# Shaping a nanobody against a DUF47 family protein

A tyrosine stands on a helix of the target, a DUF47 family protein from Nitrososphaerota, amid nonpolar side chains and acidic glutamates. The binder facing it is a 116-residue nanobody with three binding loops, CDR1 to CDR3.

Target sequence: MKKYIIGATDVKIITLGLSIYREALLETARRFLSGYNVSHELKEAIHREVQALEELLSKMSPDSEFVLTSPDKETRSILMSGCRVFSEVFELVKSRLSEKVEKLDSKEIDYLEKRLKDLLESPVLLEA

Starting nanobody: EVQLVESGGGLVQAGGSLGLSCSASGLPLSGLYTGWYRQAPGKQREFVARISNFGVIKYADTVKGRFTISRDNAKNTVYLQMNSLKPEDTAVYYCSSSLLNRVRYWGQGTLVTVSS

Every structure here is predicted, and every verdict on binding is computed from those structures rather than measured. Numbering runs sequentially along each chain, not by an antibody scheme. Mutations are always in the nanobody, and each candidate is compared with its parent, the best design so far.

## 1. What does F54L+N101L do to the interface?

In CDR2, F54 rests against the target's I20, V85 and V89, while N101 in CDR3 only grazes the target's M80 and R84. The pair is predicted to impair binding. No reliable pose emerges, so it is only an inference that leucine covers the nonpolar patch less well than a ring.

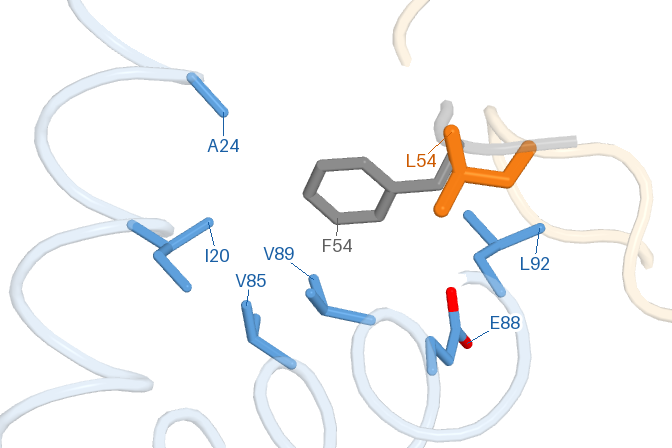
F54L is shown near the target's I20, V85 and V89, with the old side chain gray, the new one orange and target residues blue. Dashes in these pictures mark polar contacts in a single prediction; the text follows the consensus of the predictions, so the two can differ.

## 2. How does CDR3 respond to L100I+N101V?

L100 lies against the target's Y21, S81 and R84, and its neighbor N101 makes little contact. Predicted binding is about unchanged, and the parent stays. The loop shifts: I100 moves to the target's A45, I46 and E49, while V101 takes over Y21 and S81, with a backbone hydrogen bond to the tyrosine. The gains and losses seem to cancel.

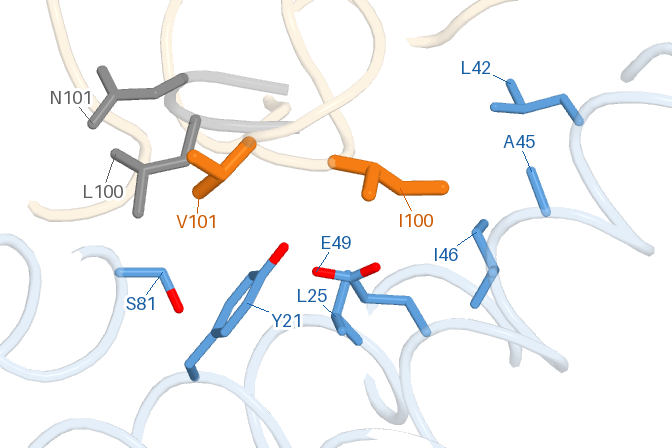
L100I+N101V is shown with the target's Y21, A45, I46, E49 and S81, the old binder laid onto the new pose.

## 3. What comes of G26E+R102Y?

G26 in CDR1 hydrogen-bonds through its backbone to the target's S39, and R102 in CDR3 forms salt bridges with the target's E49 and E74. This candidate is predicted to impair binding, and its placement is uncertain. Tyrosine cannot supply arginine's positive charge, and glutamate brings negative charge toward an already acidic site. Either could matter.

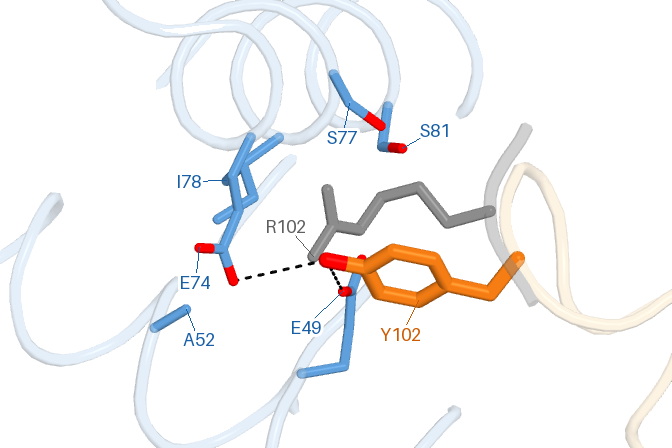
R102Y is shown among the target's E49, E74, S77 and I78.

## 4. How does Y33L+F54P fare?

Y33 in CDR1 leans on and hydrogen-bonds to the target's E88, beside the nonpolar patch under F54. Replacing both rings is predicted to impair binding severely. With no trustworthy pose, chemistry offers the only clues: leucine has no hydroxyl for E88, and proline is short and constrains the backbone.

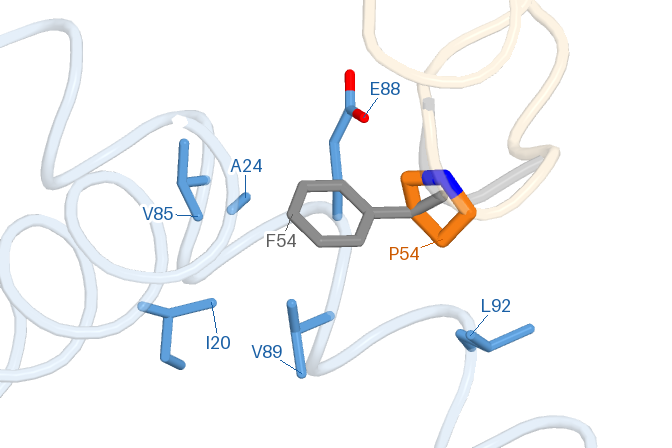
F54P is shown by the target's I20, V85 and V89, the variant laid onto the parent's pose.

## 5. What follows from L27T+N53F+Y105L?

L27 in CDR1 brushes the target's N37 and L42, N53 in CDR2 just reaches the target's A24, and Y105 in CDR3 lies on the target's E41 and L42. Together the mutations are predicted to impair binding. The model finds no dependable arrangement, and the loss cannot be traced to any one loop.

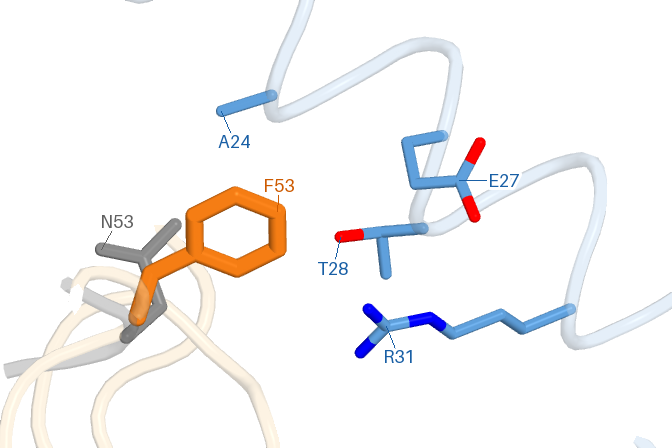
N53F is shown near the target's A24, T28 and R31.

## 6. What happens with L27Y+F54V?

L27 has only a light hold near the target's L42, whereas F54 covers the target's I20, V85 and V89. The combination is predicted to impair binding sharply. No convincing complex forms in the model. Valine may be too short to span the patch, though the bulkier Y27 could also contribute.

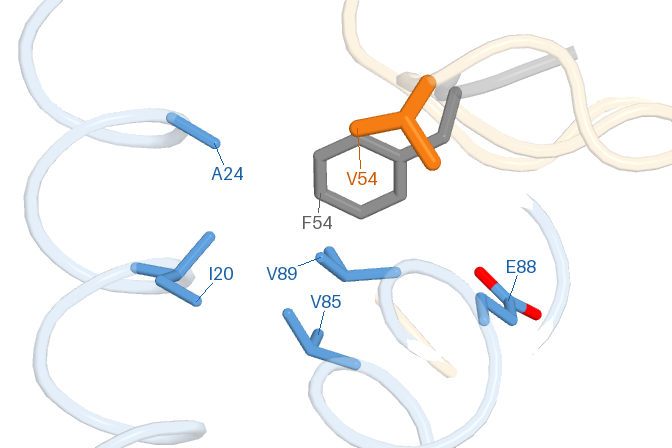
F54V is shown with the target's I20, A24, V85 and V89.

## 7. Where does G26N+V56I+R102Y lead?

G26 meets the target's S39, V56 in CDR2 rests on the target's E88, and R102 pairs with the target's E49 and E74. These changes are predicted to impair binding, and the pose is unresolved. As in candidate 3, both the glycine and the arginine are gone, so lost backbone freedom and lost charge remain equally plausible causes.

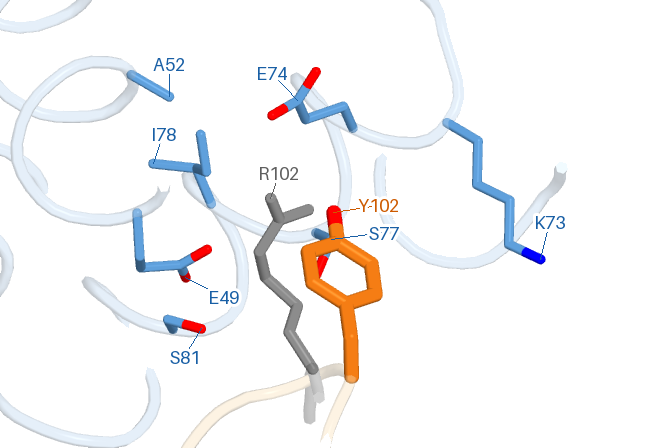
R102Y is shown beside the target's E49, K73, E74 and I78.

## 8. What is the effect of N53L+L100I?

N53 scarcely meets the target's A24, and L100 sits on the target's Y21, S81 and R84. The pair is predicted to improve binding greatly, and this candidate becomes the parent.

I100 stays against the target's Y21 and S81, and its backbone hydrogen-bonds to Y21 and E49. L53 only skims the target's Y21 and A24, but F54 now reaches A24 too, and the binder's L32 meets the target's L42. The loops appear to seat more closely. L100I brought no gain alongside N101V, so its partners seem to matter and it cannot take sole credit.

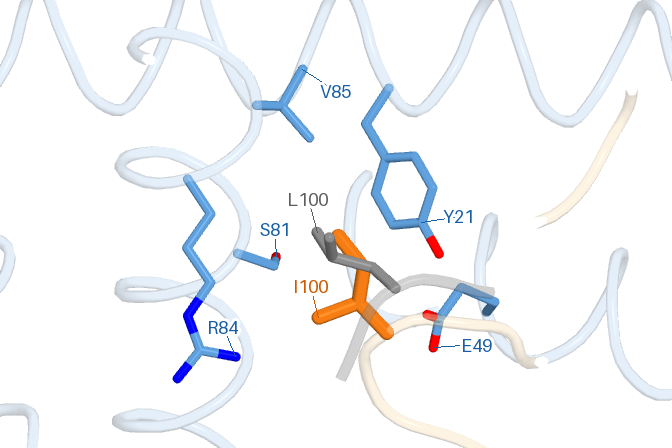
L100I is shown with the target's Y21, E49, S81 and R84.

## 9. How does the site receive L99W+N101Y?

In the new parent, L99 in CDR3 nestles against the target's A45, I46 and E49, and N101 hydrogen-bonds to the target's E49, S77 and S81. The two aromatics are predicted to impair binding heavily. W99 shifts toward the target's T28 and L42, while Y101 moves to the target's Y21, S81, R84 and V85, leaving E49. The rings probably do not fit where the smaller residues sat.

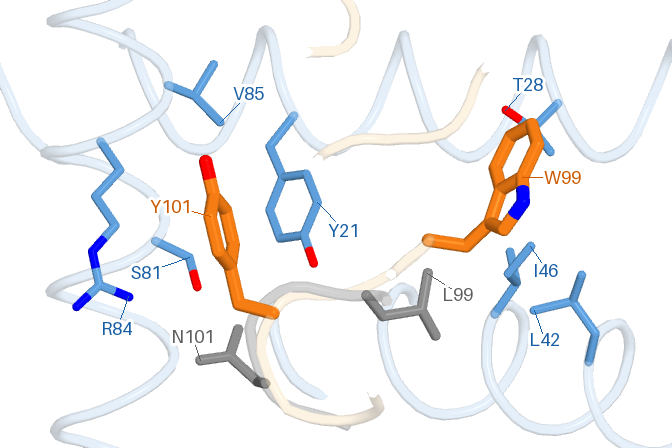
L99W+N101Y is shown among the target's Y21, T28, L42, I46 and V85.

## 10. What does S30P+S52A change?

S30 in CDR1 hydrogen-bonds to the target's R31, and S52 in CDR2 does the same with the target's E88. Exchanging these serines is predicted to impair binding. P30 touches the target's Y36 and A52 of the binder rests on E88, but neither has a hydroxyl. Nonpolar contact seems a poor trade for hydrogen bonds to charged residues.

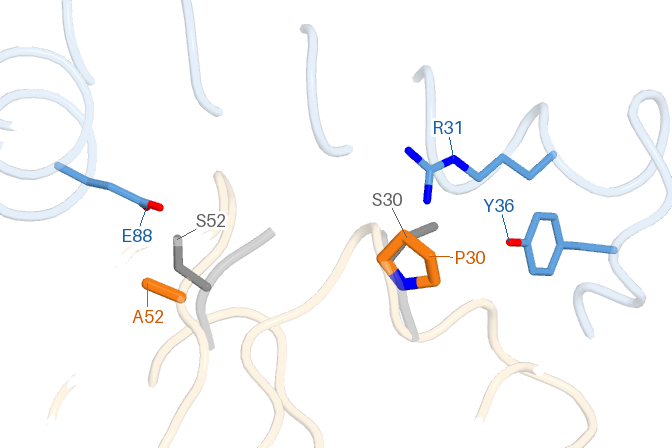
S30P+S52A is shown with the target's R31, Y36 and E88.

## 11. What results from G31Y+L99Y?

The backbone of G31 in CDR1 hydrogen-bonds to the target's T28, and L99 lies on the target's A45, I46 and E49. Installing two tyrosines is predicted to impair binding drastically. No pose is credible enough to interpret, but crowding is a reasonable guess, since both side chains grow.

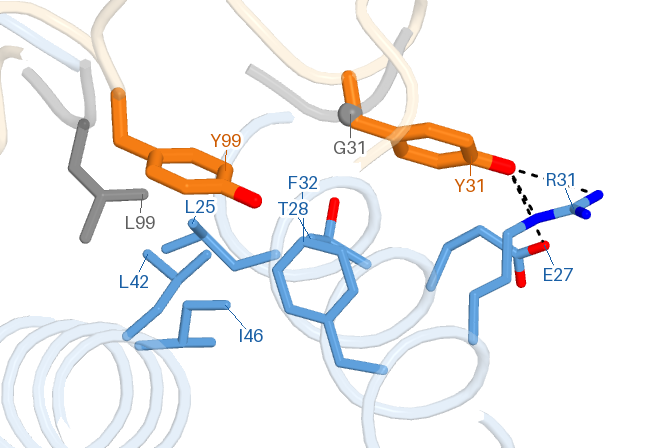
G31Y+L99Y is shown near the target's L25, T28, R31, L42 and I46.

## 12. How does F54L+L99M compare with the parent?

F54 spans the target's I20, A24, V85 and V89, and L99 occupies the surface around the target's A45. Though both replacements stay nonpolar, they are predicted to impair binding by a wide margin. L54 slides toward the target's E88 and L92, and M99 toward the target's T28 and L42. I100 also loses its hydrogen bond to the target's E49. Shape appears to count as well as hydrophobicity.

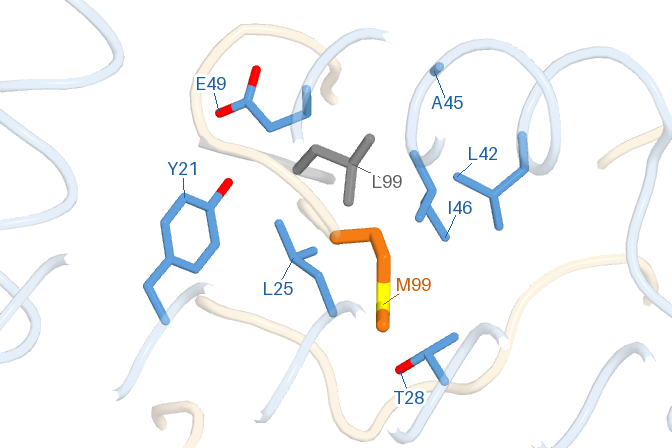
L99M is shown among the target's T28, L42, A45, I46 and E49.

## 13. What does K58R+N101T+V103A bring?

K58 in CDR2 has no lasting contact, N101 hydrogen-bonds to the target's E49, S77 and S81, and V103 in CDR3 grazes the target's A45. The trio is predicted to improve binding and is carried forward as the parent.

R58 forms a salt bridge with the target's E91. T101 keeps the hydrogen bonds to the target's E49 and the packing on S77 and I78, while A103 remains marginal. The new charge pair is a likely contributor, though no mutation is tested alone.

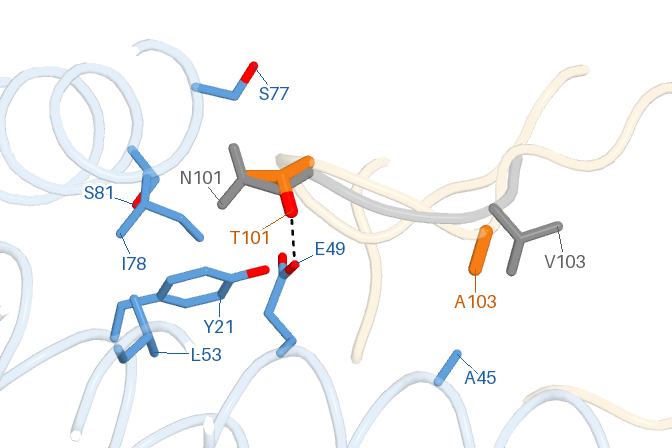
N101T+V103A is shown with the target's A45, E49, S77 and I78.

## 14. How does Y33S+I100L play out?

Y33 contacts the target's E88 by packing and a hydrogen bond, and I100 sits on the target's Y21 and S81. This pair is predicted to impair binding strongly. S33 has no steady contact, and R102 loses its salt bridge to the target's E49. Because L100 keeps the contacts that isoleucine made, suspicion falls on the shortened residue 33, without proof.

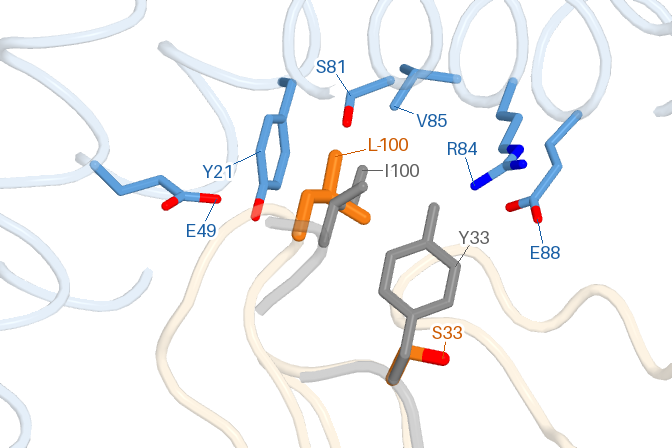
Y33S+I100L is shown with the target's Y21, E49, S81 and E88.

## 15. What about Y33W+L99Y?

Y33 offers its hydroxyl to the target's E88, and L99 fits against the target's A45, I46 and E49. Enlarging both is predicted to impair binding markedly. W33 hardly reaches E88, Y99 moves to the target's Y21, L25 and L42, and R58 loses its salt bridge to the target's E91. An aromatic ring alone may not be enough at position 33, and again a replacement at 99 leaves leucine's spot.

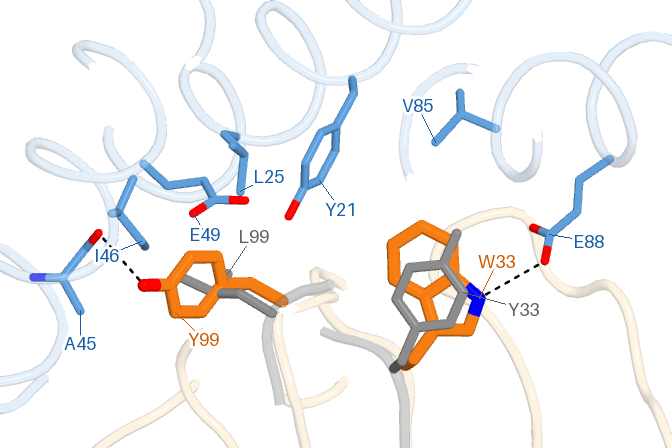
Y33W+L99Y is shown near the target's Y21, L25, A45, I46 and E88.

## 16. What is the outcome of P28I+F54I+I100N?

P28 in CDR1 rests on the target's F32, F54 on the patch around the target's V85, and I100 on the target's Y21 and S81. The set is predicted to impair binding substantially. I28 extends to the target's R31 and V38, but I54 only skims its patch, and N100 hydrogen-bonds to the target's E49 without packing on Y21. The lost nonpolar contact probably outweighs the gains.

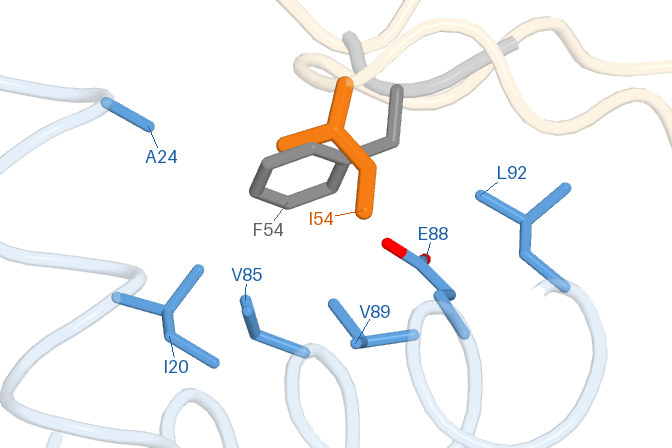
F54I is shown by the target's I20, A24, V85 and V89.

## 17. How does the interface take R58K+R102N?

R58 pairs with the target's E91, while R102 lies along the target's A45 and R48 and pairs with E49 and E74. Swapping both arginines is predicted to impair binding. K58 finds no stable partner, and N102 hydrogen-bonds to E49 without forming salt bridges. These glutamates seem to suit arginine's reach and broad charged tip.

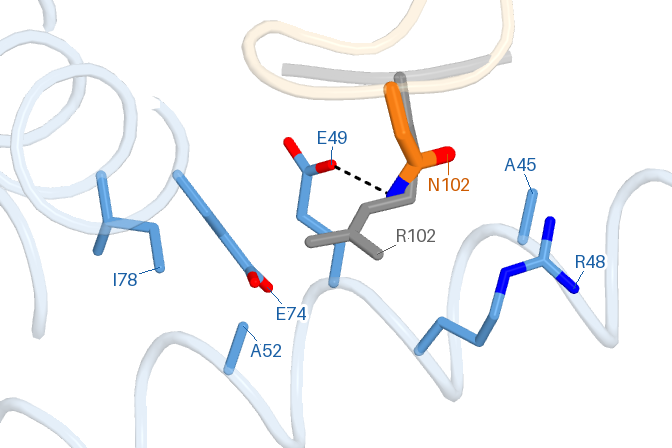
R102N is shown among the target's A45, R48, E49 and E74.

## 18. What does F54L+V56I do in CDR2?

F54 covers the target's I20, A24, V85 and V89, next to V56 on the target's E88 and L92. These modest changes are predicted to impair binding severely. L54 makes only glancing contact, I56 keeps E88 but loses L92, and the salt bridge from R58 to the target's E91 disappears. The loop seems to sit less snugly without the ring.

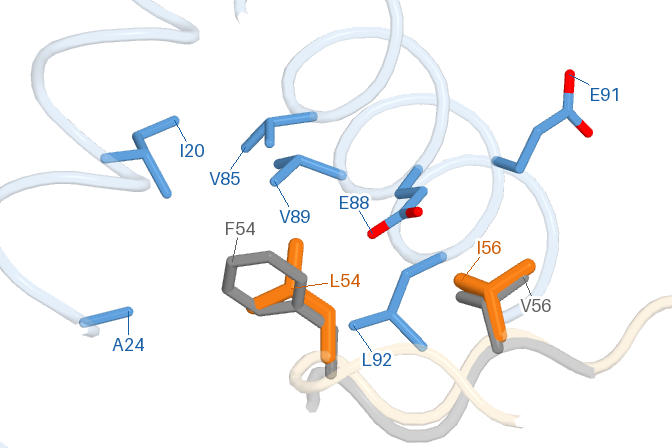
F54L+V56I is shown with the target's V85, E88, V89, E91 and L92.

## What does this target want from a binder?

The best design is candidate 13, which carries N53L+K58R+L100I+N101T+V103A. It has a confidently modelled interface and is predicted to bind far better than the start.

Final nanobody: EVQLVESGGGLVQAGGSLGLSCSASGLPLSGLYTGWYRQAPGKQREFVARISLFGVIRYADTVKGRFTISRDNAKNTVYLQMNSLKPEDTAVYYCSSSLITRARYWGQGTLVTVSS

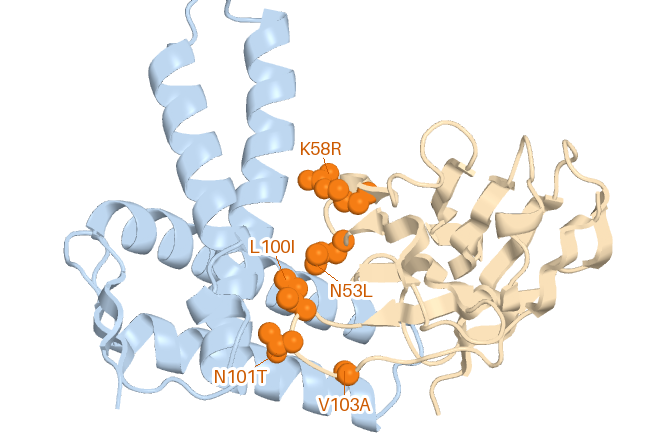
The whole final complex is shown with the target pale blue, the binder pale orange and the side chains that differ from the start as orange spheres.

Because mutations come in groups, preferences at single positions are inferences. For the nonpolar surfaces, the predictions favor phenylalanine at binder position 54 over the target's I20, A24, V85 and V89, leucine at 99 against the target's A45 and I46, and isoleucine at 100 on the target's Y21, in the company of leucine at 53.

For the target's glutamates, they favor hydrogen-bond donors and positive charge: the binder's Y33 and S52 for E88, R58 for E91, a small polar residue such as T101 for E49, and R102 for both E49 and E74. At the edge of the site, they favor keeping the binder's G26 against the target's S39.

The changes to avoid, by these predictions, are aliphatic replacements for the binder's F54, aromatics or methionine at 99, and removal of the hydroxyls and arginines that meet the target's acidic residues.